# Antibody replacements at the SPT7 bromodomain

Our target was the bromodomain of the SAGA complex subunit SPT7 from Saccharomyces cerevisiae: IGQEELYEACEKVVLELRNYTEHSTPFLNKVSKREAPNYHQIIKKSMDLNTVLKKLKSFQYDSKQEFVDDIMLIWKNCLTYNSDPSHFLRGHAIAMQKKSLQLIRMI

We started from this antibody Fv, its heavy chain (HC) and light chain (LC) each numbered sequentially: VH: QVQLQQSGPRLVRPSQTLSLTCAISGDSVSSTSAVWSWIRQSPSRGLEWLGRTYYKSSWRNDYAVSVKSRITVNPDTSRNQFTLQLNSVTPEDTALYYCARFPVDPDTGIELAFDYWGQGTLVTVSS VL: QSALTQPASVSGSPGQSITISCTGTSSDVRVLEFVNWYQQHPDKAPKVLLYEVSKRPSGVSSRFSGSKSGNTASLTISGLQAEDQADYHCSSRVSRDSWVFGGGTKLTVL

Modelled complex:
């Protein structure tokens, strides 16, 4: 019973993050090798919003913390990979990070 | 090349325990990229998933609600196999039993589909 | 009784296309997010044809395709051949602790 409530709360969070389209669009899908050939040399574990949703729907999260760790990993990866302070994706990642912190309190 | 070889008795009396073994070659029961399941098939119920065992930080099990009170699935790492025990059987447990592998995407942990199956063991529960 | 409903039988002639449906019986559309399809010939174990609705494993003919609309997933077999005569099962996870198969569909090639 608590597991069903956790699932529904996490689903709401990831869907709201996807629907925050002013900032979410770059993070919907996994980073391709074509877009960033050296990505996996720098980023050890990639993550994106559609993968989080897919993992959730496949019952891959055993706790709130596992879900939150994957969500926050998306933003951390972007800020790590795009280290130039002027890179346009950094602003999007920071906005998504702030929104995520607000939403995960609702779990 | 993954192969699953089943063994165990084909006749079980009502109220006793059904026990089957699935031996694995070409993969490891402790692989973090696979989930090991038991599935049965009968004319009245079709294919029915019973339960699974897998390793994710520790050994884990999931069981179908319909049999959860009676079922145990155990890995045996020394023999590279996993077992089914189903307690308190009735004639309605008469079925063709399969073991199967469910591969897991190593990057996402998402389960794909049952790609390797054992040969099947027809178990009759006769009163 | 199954959470996934399939027609008991379908038939077609060689060269035709046929479609086998798999309908979730609950209002929870999550049932169909990761529908898999299996082919089973007599006296053989099932063999995966499709996973995640429409994805085809290596070695499976492109004549097999899958789709989903609303509460129904579909397996389509084009260019029907005699060896396609078999039972076809859909499968999905319906909750954290529950996995289901449809009742199965017997395909007869006339």
């Amino acid at each position: 019973i608590g597991q069903e409530e956790l699932y529904e709360a996490c689903e709401k969070v990831v869907l709201e993050l996807r629907n925050y389209t002013e900032h979410s669009t770059p993070f919907l899908n996994k980073v391709s090798k074509r877009e960033a050939p050296n990505y996996h040399q720098i980023i050890k574990k990639s993550m994106d919003l559609n993968t989080v949703l897919k993992k959730l729907k496949s019952f891959q999260y055993d706790s709130k913390q596992e879900f939150v760790d994957d969500i926050m990993l998306i933003w951390k990866n972007c800020l790590t990979y795009n280290s130039d302070p002027s890179h346009f994706l950094r602003g999007h990642a920071i906005a998504m990070q702030k929104k995520s912190l607000q939403l995960i309190r609702m779990i | 090349q993954v192969q699953l070889q089943q063994s165990g008795p084909r006749l079980v009396r009502p109220s006793q325990t059904l026990s089957l073994t699935c031996a694995i070659s070409g993969d490891s029961v402790s692989s973090t990229s696979a989930v090991w399941s038991w599935i049965r098939q009968s004319p009245s119920r079709g294919l029915e998933w019973l339960g699974r065992t897998y390793y994710k930080s520790s050994w884990r099990n999931d069981y179908a609600v319909s049999v959860k009170s009676r079922i145990t699935v155990n890995p045996d790492t020394s023999r590279n196999q996993f077992t089914l025990q189903l307690n308190s059987v009735t004639p309605e447990d008469t079925a063709l039993y399969y073991c199967a592998r469910f591969p897991v995407d190593p990057d996402t942990g998402i389960e794909l589909a049952f790609d390797y199956w054992g040969q099947g063991t027809l178990v009759t529960v006769s009163s | 009784q199954s959470a996934l409903t399939q027609p008991a039988s379908v038939s077609g002639s060689p060269g035709q296309s046929i479609t086998i449906s798999c309908t979730g019986t609950s209002s929870d559309v999550r049932v169909l997010e990761f529908v898999n399809w299996y082919q089973q010939h007599p006296d053989k174990a099932p063999k995966v044809l499709l996973y995640e609705v429409s994805k085809r494993p290596s070695g499976v003919s492109s004549r097999f395709s899958g789709s989903k609309s609303g509460n129904t997933a579909s397996l389509t077999i084009s260019g029907l051949q005699a060896e396609d005569q078999a039972d076809y099962h859909c499968s999905s996870r319906v909750s954290r602790d529950s996995w289901v198969f449809g009742g199965g569909t017997k395909l007869t090639v006339l």

All structures and effects on binding were computed, and none was tested by experiment.

## The CDR3 loops and their surroundings

We began with LC D97N in CDR-L3. Judged against the starting design, its predicted hold was neither firmer nor looser. Neither side chain contacted the target steadily, which may be why removing the charge mattered little. The start remained our working design.

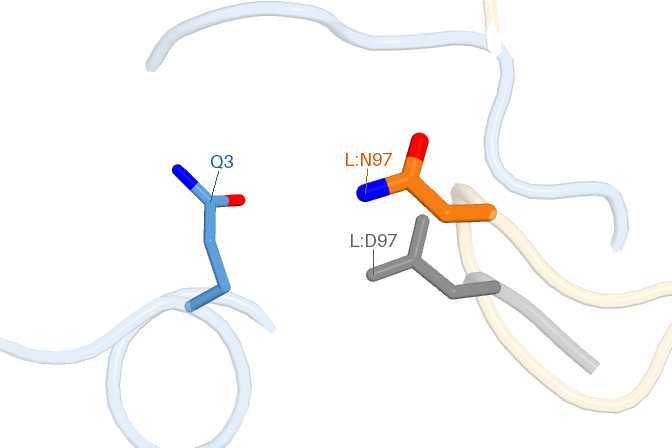
LC D97N near target Q3, with the old side chain gray, the new one orange and the target's residues blue. Only one of the repeated predictions is pictured each time, with dashes for its possible hydrogen bonds; the discussion ignores those that don't recur across predictions.

Next came HC P106D with LC V94I, and the modelled interaction was essentially unaffected. Neither original residue had a steady contact. The aspartate, in CDR-H3, only brushed target M47 and K55, and the isoleucine, in CDR-L3, grazed target F59. We kept neither.

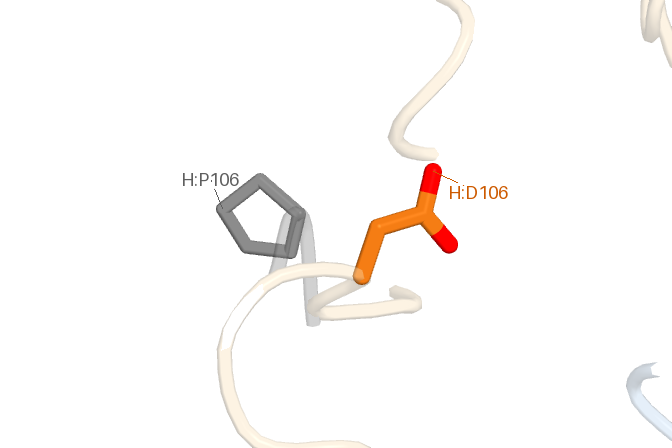
HC P106D, with the old binder laid onto the new pose.

Let's talk about HC I110H, LC F34H and LC S95W, made together. They were predicted to hurt binding badly. HC I110 had rested against target K54 and K55, LC F34 had lain against target K54 and K57, and LC S95 had just reached target F59. The variant could not be placed reliably, so we had no new contacts to read. Lysine has a long hydrocarbon stem, which polar histidines may have covered poorly, but the bulky tryptophan could also have been responsible.

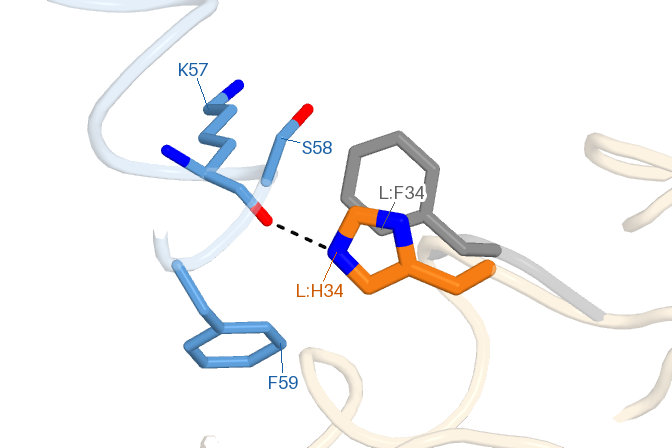
LC F34H with target K57, S58 and F59, the old binder laid onto the new pose.

Against the target, the form with HC V104I and LC W99L was predicted to perform better than the working design, and took its place. Neither CDR3 position made a steady contact before or after. An effect on loop shape was possible, but the contacts did not explain the gain.

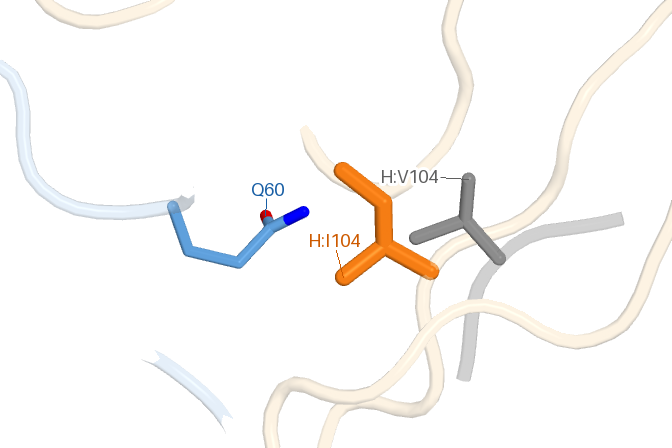
HC V104I near target Q60.

We then saw HC P106D alone. Judged against the new working design, its computed hold was about the same, so it was set aside. Position 106 still had no steady partner. Nearby, HC D107 settled against target K30, while HC K56 lost its salt bridge to target D62.

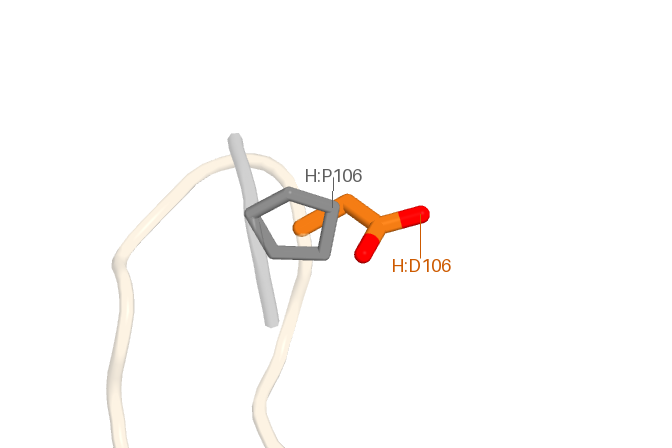
A close view of HC P106D.

With HC P106D, LC V94I and LC D97N combined, the predicted interaction was again unaffected. HC D106 found no steady contact, LC I94 skimmed target F59 as valine had, and LC N97 just reached target Q3. Such light touches probably offered little, and the working design stayed.

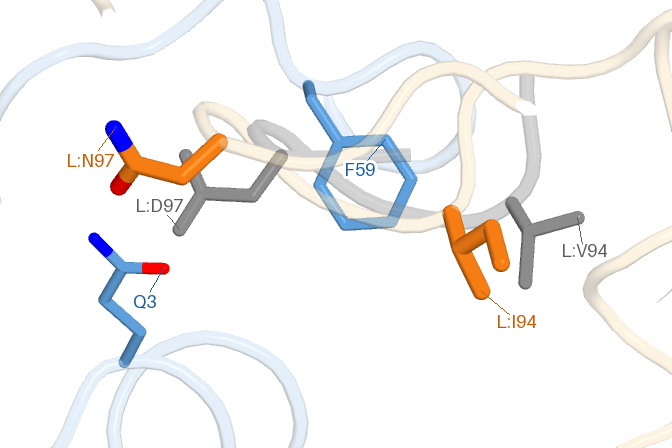
LC V94I and LC D97N with target Q3 and F59.

Let's turn to HC G109K. It made no real difference to predicted binding. Glycine had lightly touched target K55 and Q60. Lysine lay against that K55, adding packing but bringing two positive charges together, and those effects may have cancelled. We kept glycine.

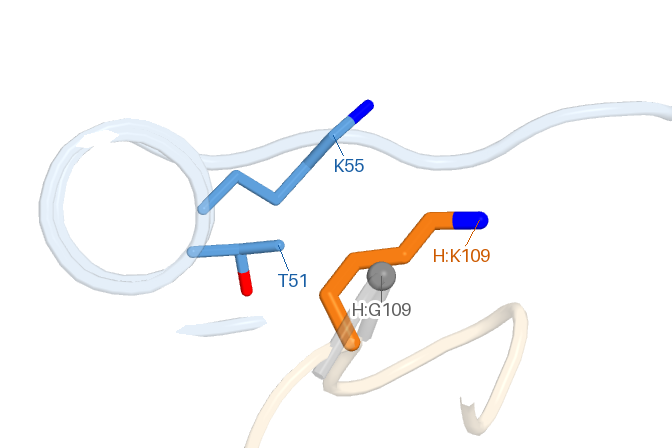
HC G109K with target T51 and K55.

The form carrying HC P103G, HC P106D and LC L32I performed far better in the predictions and became the working design. None of these positions contacted the target steadily, before or after. Neighbouring HC D107, however, gained packing and a hydrogen bond with target H40, plus a backbone-to-backbone hydrogen bond with target S46.

Proline restricts the backbone, so removing two may have let CDR-H3 settle differently. HC P106D alone had been neutral, but this step could not tell us whether HC P103G, LC L32I or the combination deserved the credit.

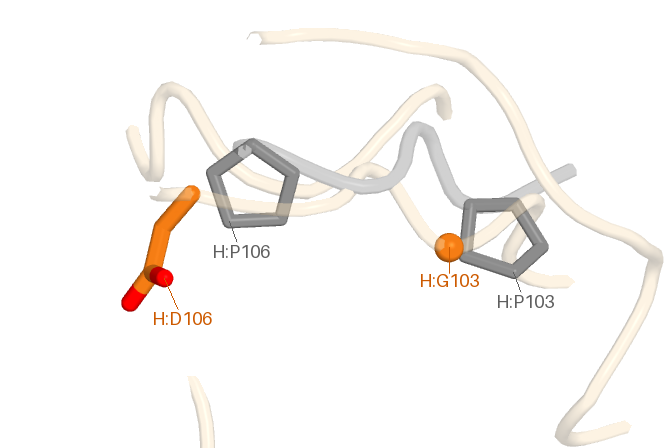
A close view of HC P106D and HC P103G.

## Around target D62, F59 and E4

The next step paired HC Y54S with HC I110W. Judged against the working design, the predicted hold was far looser. In CDR-H2, serine gave up tyrosine's faint contact with target D62. Tryptophan kept isoleucine's packing against target K54 and K55 and spread onto S58 and Q60, while HC K56 lost its hydrogen bond to the target's Q60 backbone. The large ring may have crowded this patch, or the tyrosine may have supported its loop. Either way, broader contact did not bring a better design.

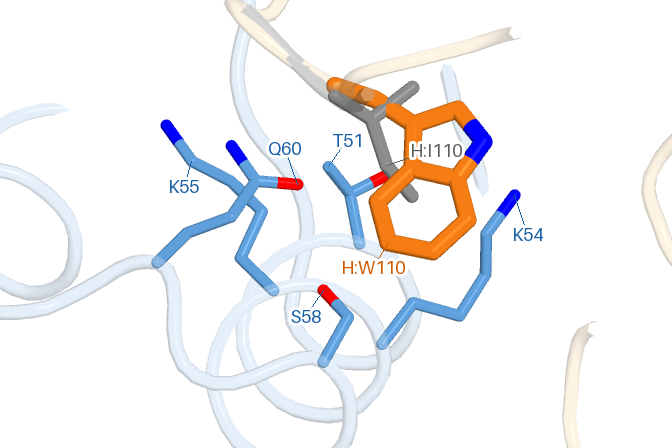
HC I110W with target T51, K54, K55, S58 and Q60.

With HC G109D and LC R96I, the modelled interaction suffered. Aspartate kept glycine's backbone hydrogen bond to target Q60 and added a salt bridge to target K45. Isoleucine still leaned on target D62, but lost arginine's salt bridge there and its hydrogen bond to the target's Y61 backbone. HC R60 also lost its bridge to that aspartate. Stripping partners from this acidic spot plausibly outweighed the new charge pair, although the replacements were never separated.

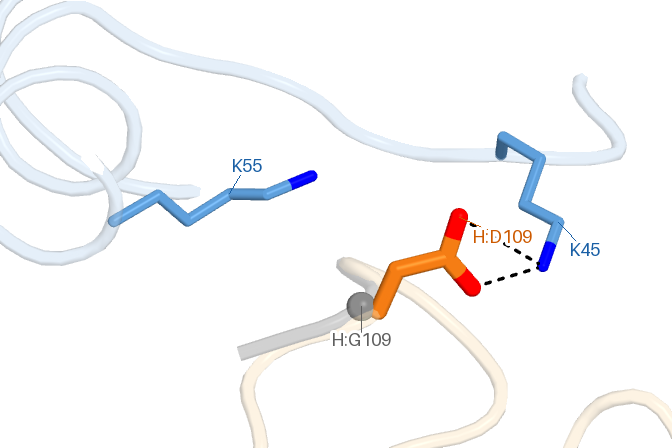
HC G109D with target K45 and K55.

Let's take LC V94I by itself. It left predicted binding about where it was and was not adopted. Both side chains only grazed target F59, so the extra carbon apparently found little to cover.

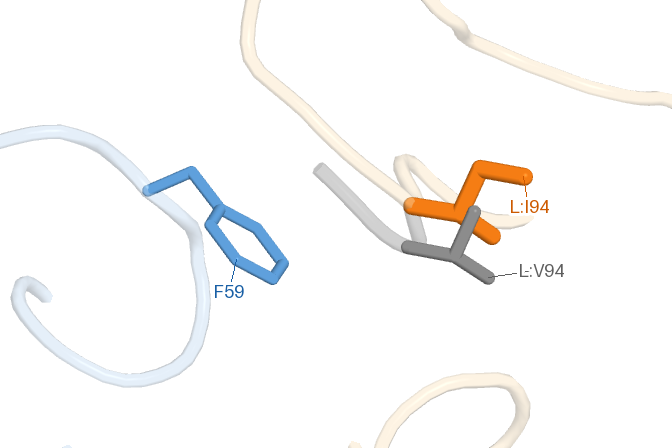
LC V94I beside target F59.

Against the target, the form with LC R30I and LC S95V was predicted to perform far worse. In CDR-L1, arginine had formed a salt bridge with target E4 and rested on target Y7; isoleucine did neither. Valine sat more closely against target F59 than serine had, but LC R96 lost its bridge to target D62. The lost charge pairs offered a likely explanation, without singling out either replacement.

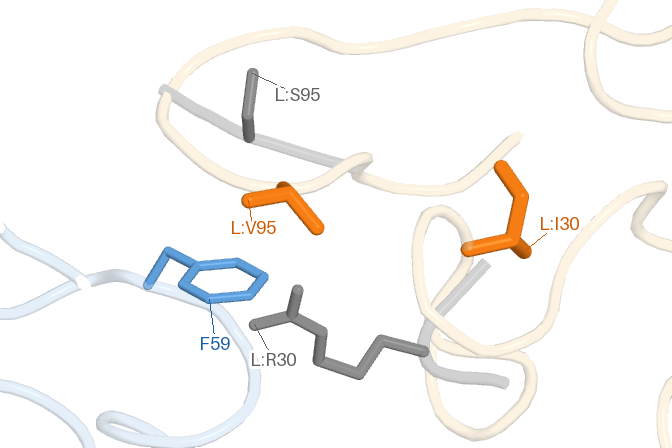
LC R30I and LC S95V with target F59, the old binder laid onto the new pose.

Then came LC V94I with LC D97N. Judged against the working design, the computed hold was slightly firmer, and both were carried forward. LC position 94 still skimmed target F59, and LC position 97 still lacked a steady partner, so the contacts left this small gain unexplained.

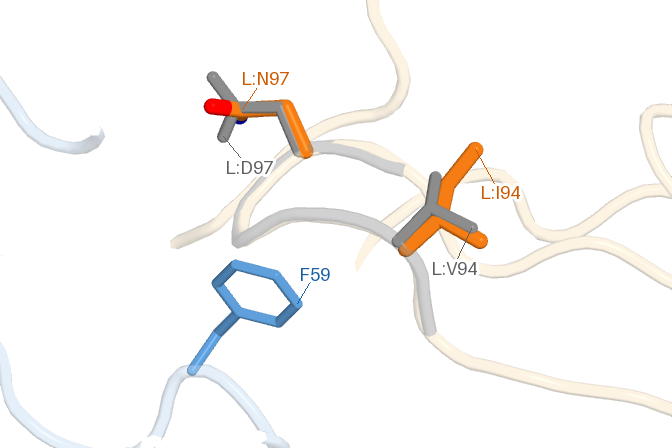
LC V94I and LC D97N with target F59.

## The CDR1 loops and the CDR3 edges

With HC D106E and LC F34D, the predicted interaction suffered greatly. Glutamate lost aspartate's slight touch on target K45. At LC position 34, the ring's packing against target K54 and K57 gave way to a hydrogen bond with target S58. You might expect an acid to suit those lysines, but it formed no salt bridge with them. Both steps that removed this phenylalanine fared badly, suggesting that the lysine stems favored a nonpolar face, though each included other replacements.

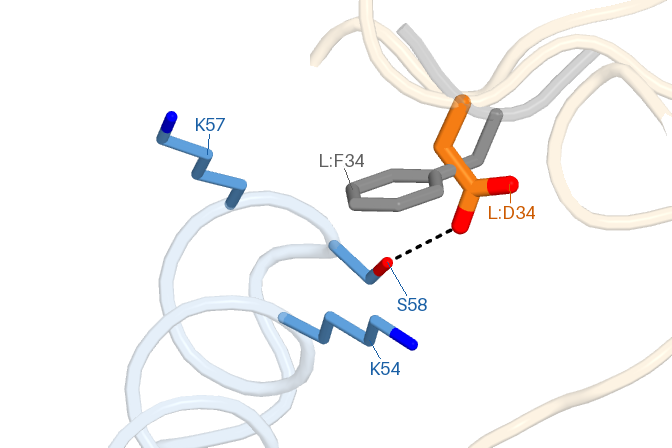
LC F34D with target K54, K57 and S58.

Let's talk about HC D106W. It did not appreciably change predicted binding. Where aspartate had brushed target K45, tryptophan lay against target Q60 and made a backbone hydrogen bond to target K55. Meanwhile HC D107 lost its salt bridge to target K30 and its contacts with target H40. This looked like an even trade, and aspartate stayed.

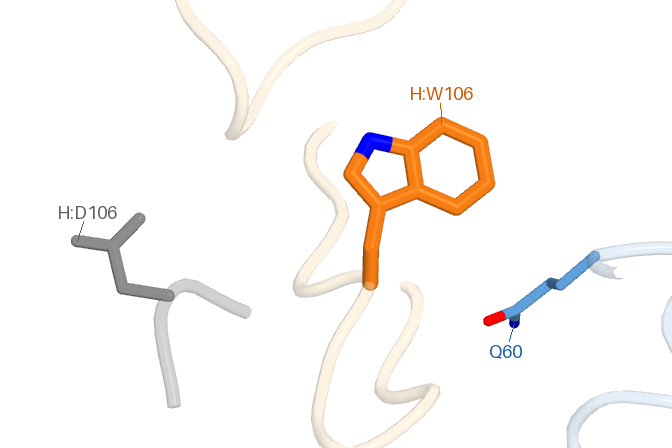
HC D106W with target Q60, the old binder laid onto the new pose.

The HC V35I form was computed to perform slightly better than the working design, and we carried it forward. This CDR-H1 position had no steady target contact with either side chain, so any benefit was presumably indirect.

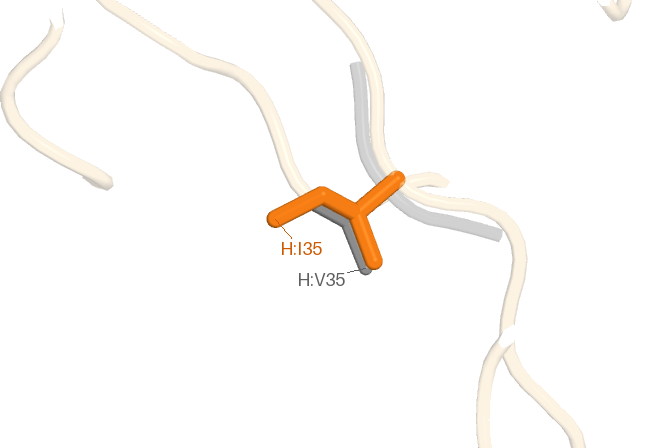
A close view of HC V35I.

Judged against that working design, the LC N97S variant had a looser predicted hold. Asparagine had just reached target Q3, whereas serine made no steady contact. Elsewhere, HC K56 lost its hydrogen bond to the target's Q60 backbone and LC R96 gained one. These shifts gave no clear explanation, and we kept asparagine.

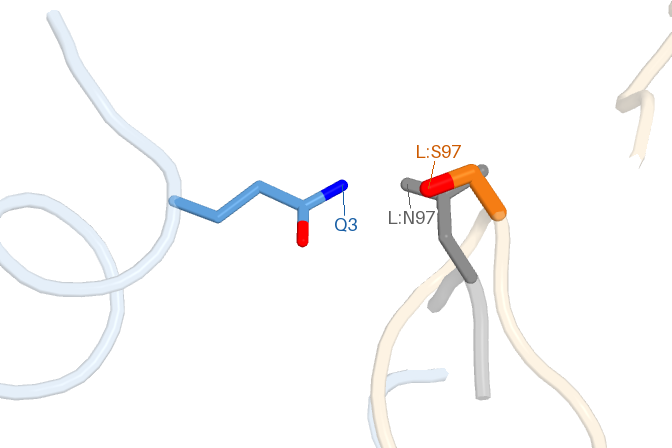
LC N97S near target Q3.

With LC E33Q, the modelled interaction was largely unaffected. Glutamate had packed against target K57 and formed a salt bridge with it; neutral glutamine hardly reached it. LC R30 also exchanged its bridge to target E4 and its packing on target Y7 for a hydrogen bond to that tyrosine. Those bridges therefore seemed dispensable here, a caution against blaming the earlier LC R30I result on one lost bridge. Glutamate stayed.

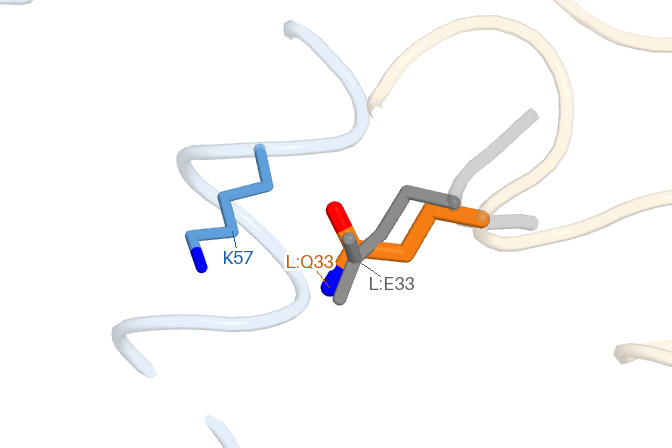
LC E33Q beside target K57.

## The whole interface

The best design carried HC V35I, P103G, V104I and P106D, with LC L32I, V94I, D97N and W99L. Its interface was modelled with confidence, and it was predicted to bind far better than the start.

Its sequence was: VH: QVQLQQSGPRLVRPSQTLSLTCAISGDSVSSTSAIWSWIRQSPSRGLEWLGRTYYKSSWRNDYAVSVKSRITVNPDTSRNQFTLQLNSVTPEDTALYYCARFGIDDDTGIELAFDYWGQGTLVTVSS VL: QSALTQPASVSGSPGQSITISCTGTSSDVRVIEFVNWYQQHPDKAPKVLLYEVSKRPSGVSSRFSGSKSGNTASLTISGLQAEDQADYHCSSRISRNSLVFGGGTKLTVL

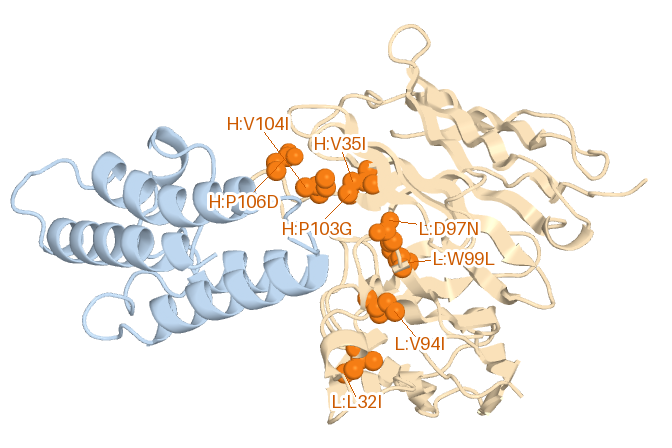
The final complex, with the target pale blue, the binder pale orange and side chains that differ from the start as orange spheres.

So what did this target want? The predictions favored nonpolar side chains, HC I110 and LC F34, against the stems of target K54, K55 and K57. They favored positive partners, HC R60 and LC R96, for target D62. In CDR-H3, they favored a loop that brought the acidic HC D107 to target K30, H40 and S46, with HC T108 packed alongside. The best design also kept HC K56 reaching target Q60 and E66, LC E52 paired with target K54, and LC R30 beside target E4 and Y7.

The predictions argued against combinations that put polar residues at LC 34, histidine or tryptophan at HC 110, or isoleucine in place of LC R30 or R96, although none of these was tried alone. Every retained replacement sat at a position with little or no direct contact. The favored approach was thus to preserve the main contacting side chains and vary the loop residues around them.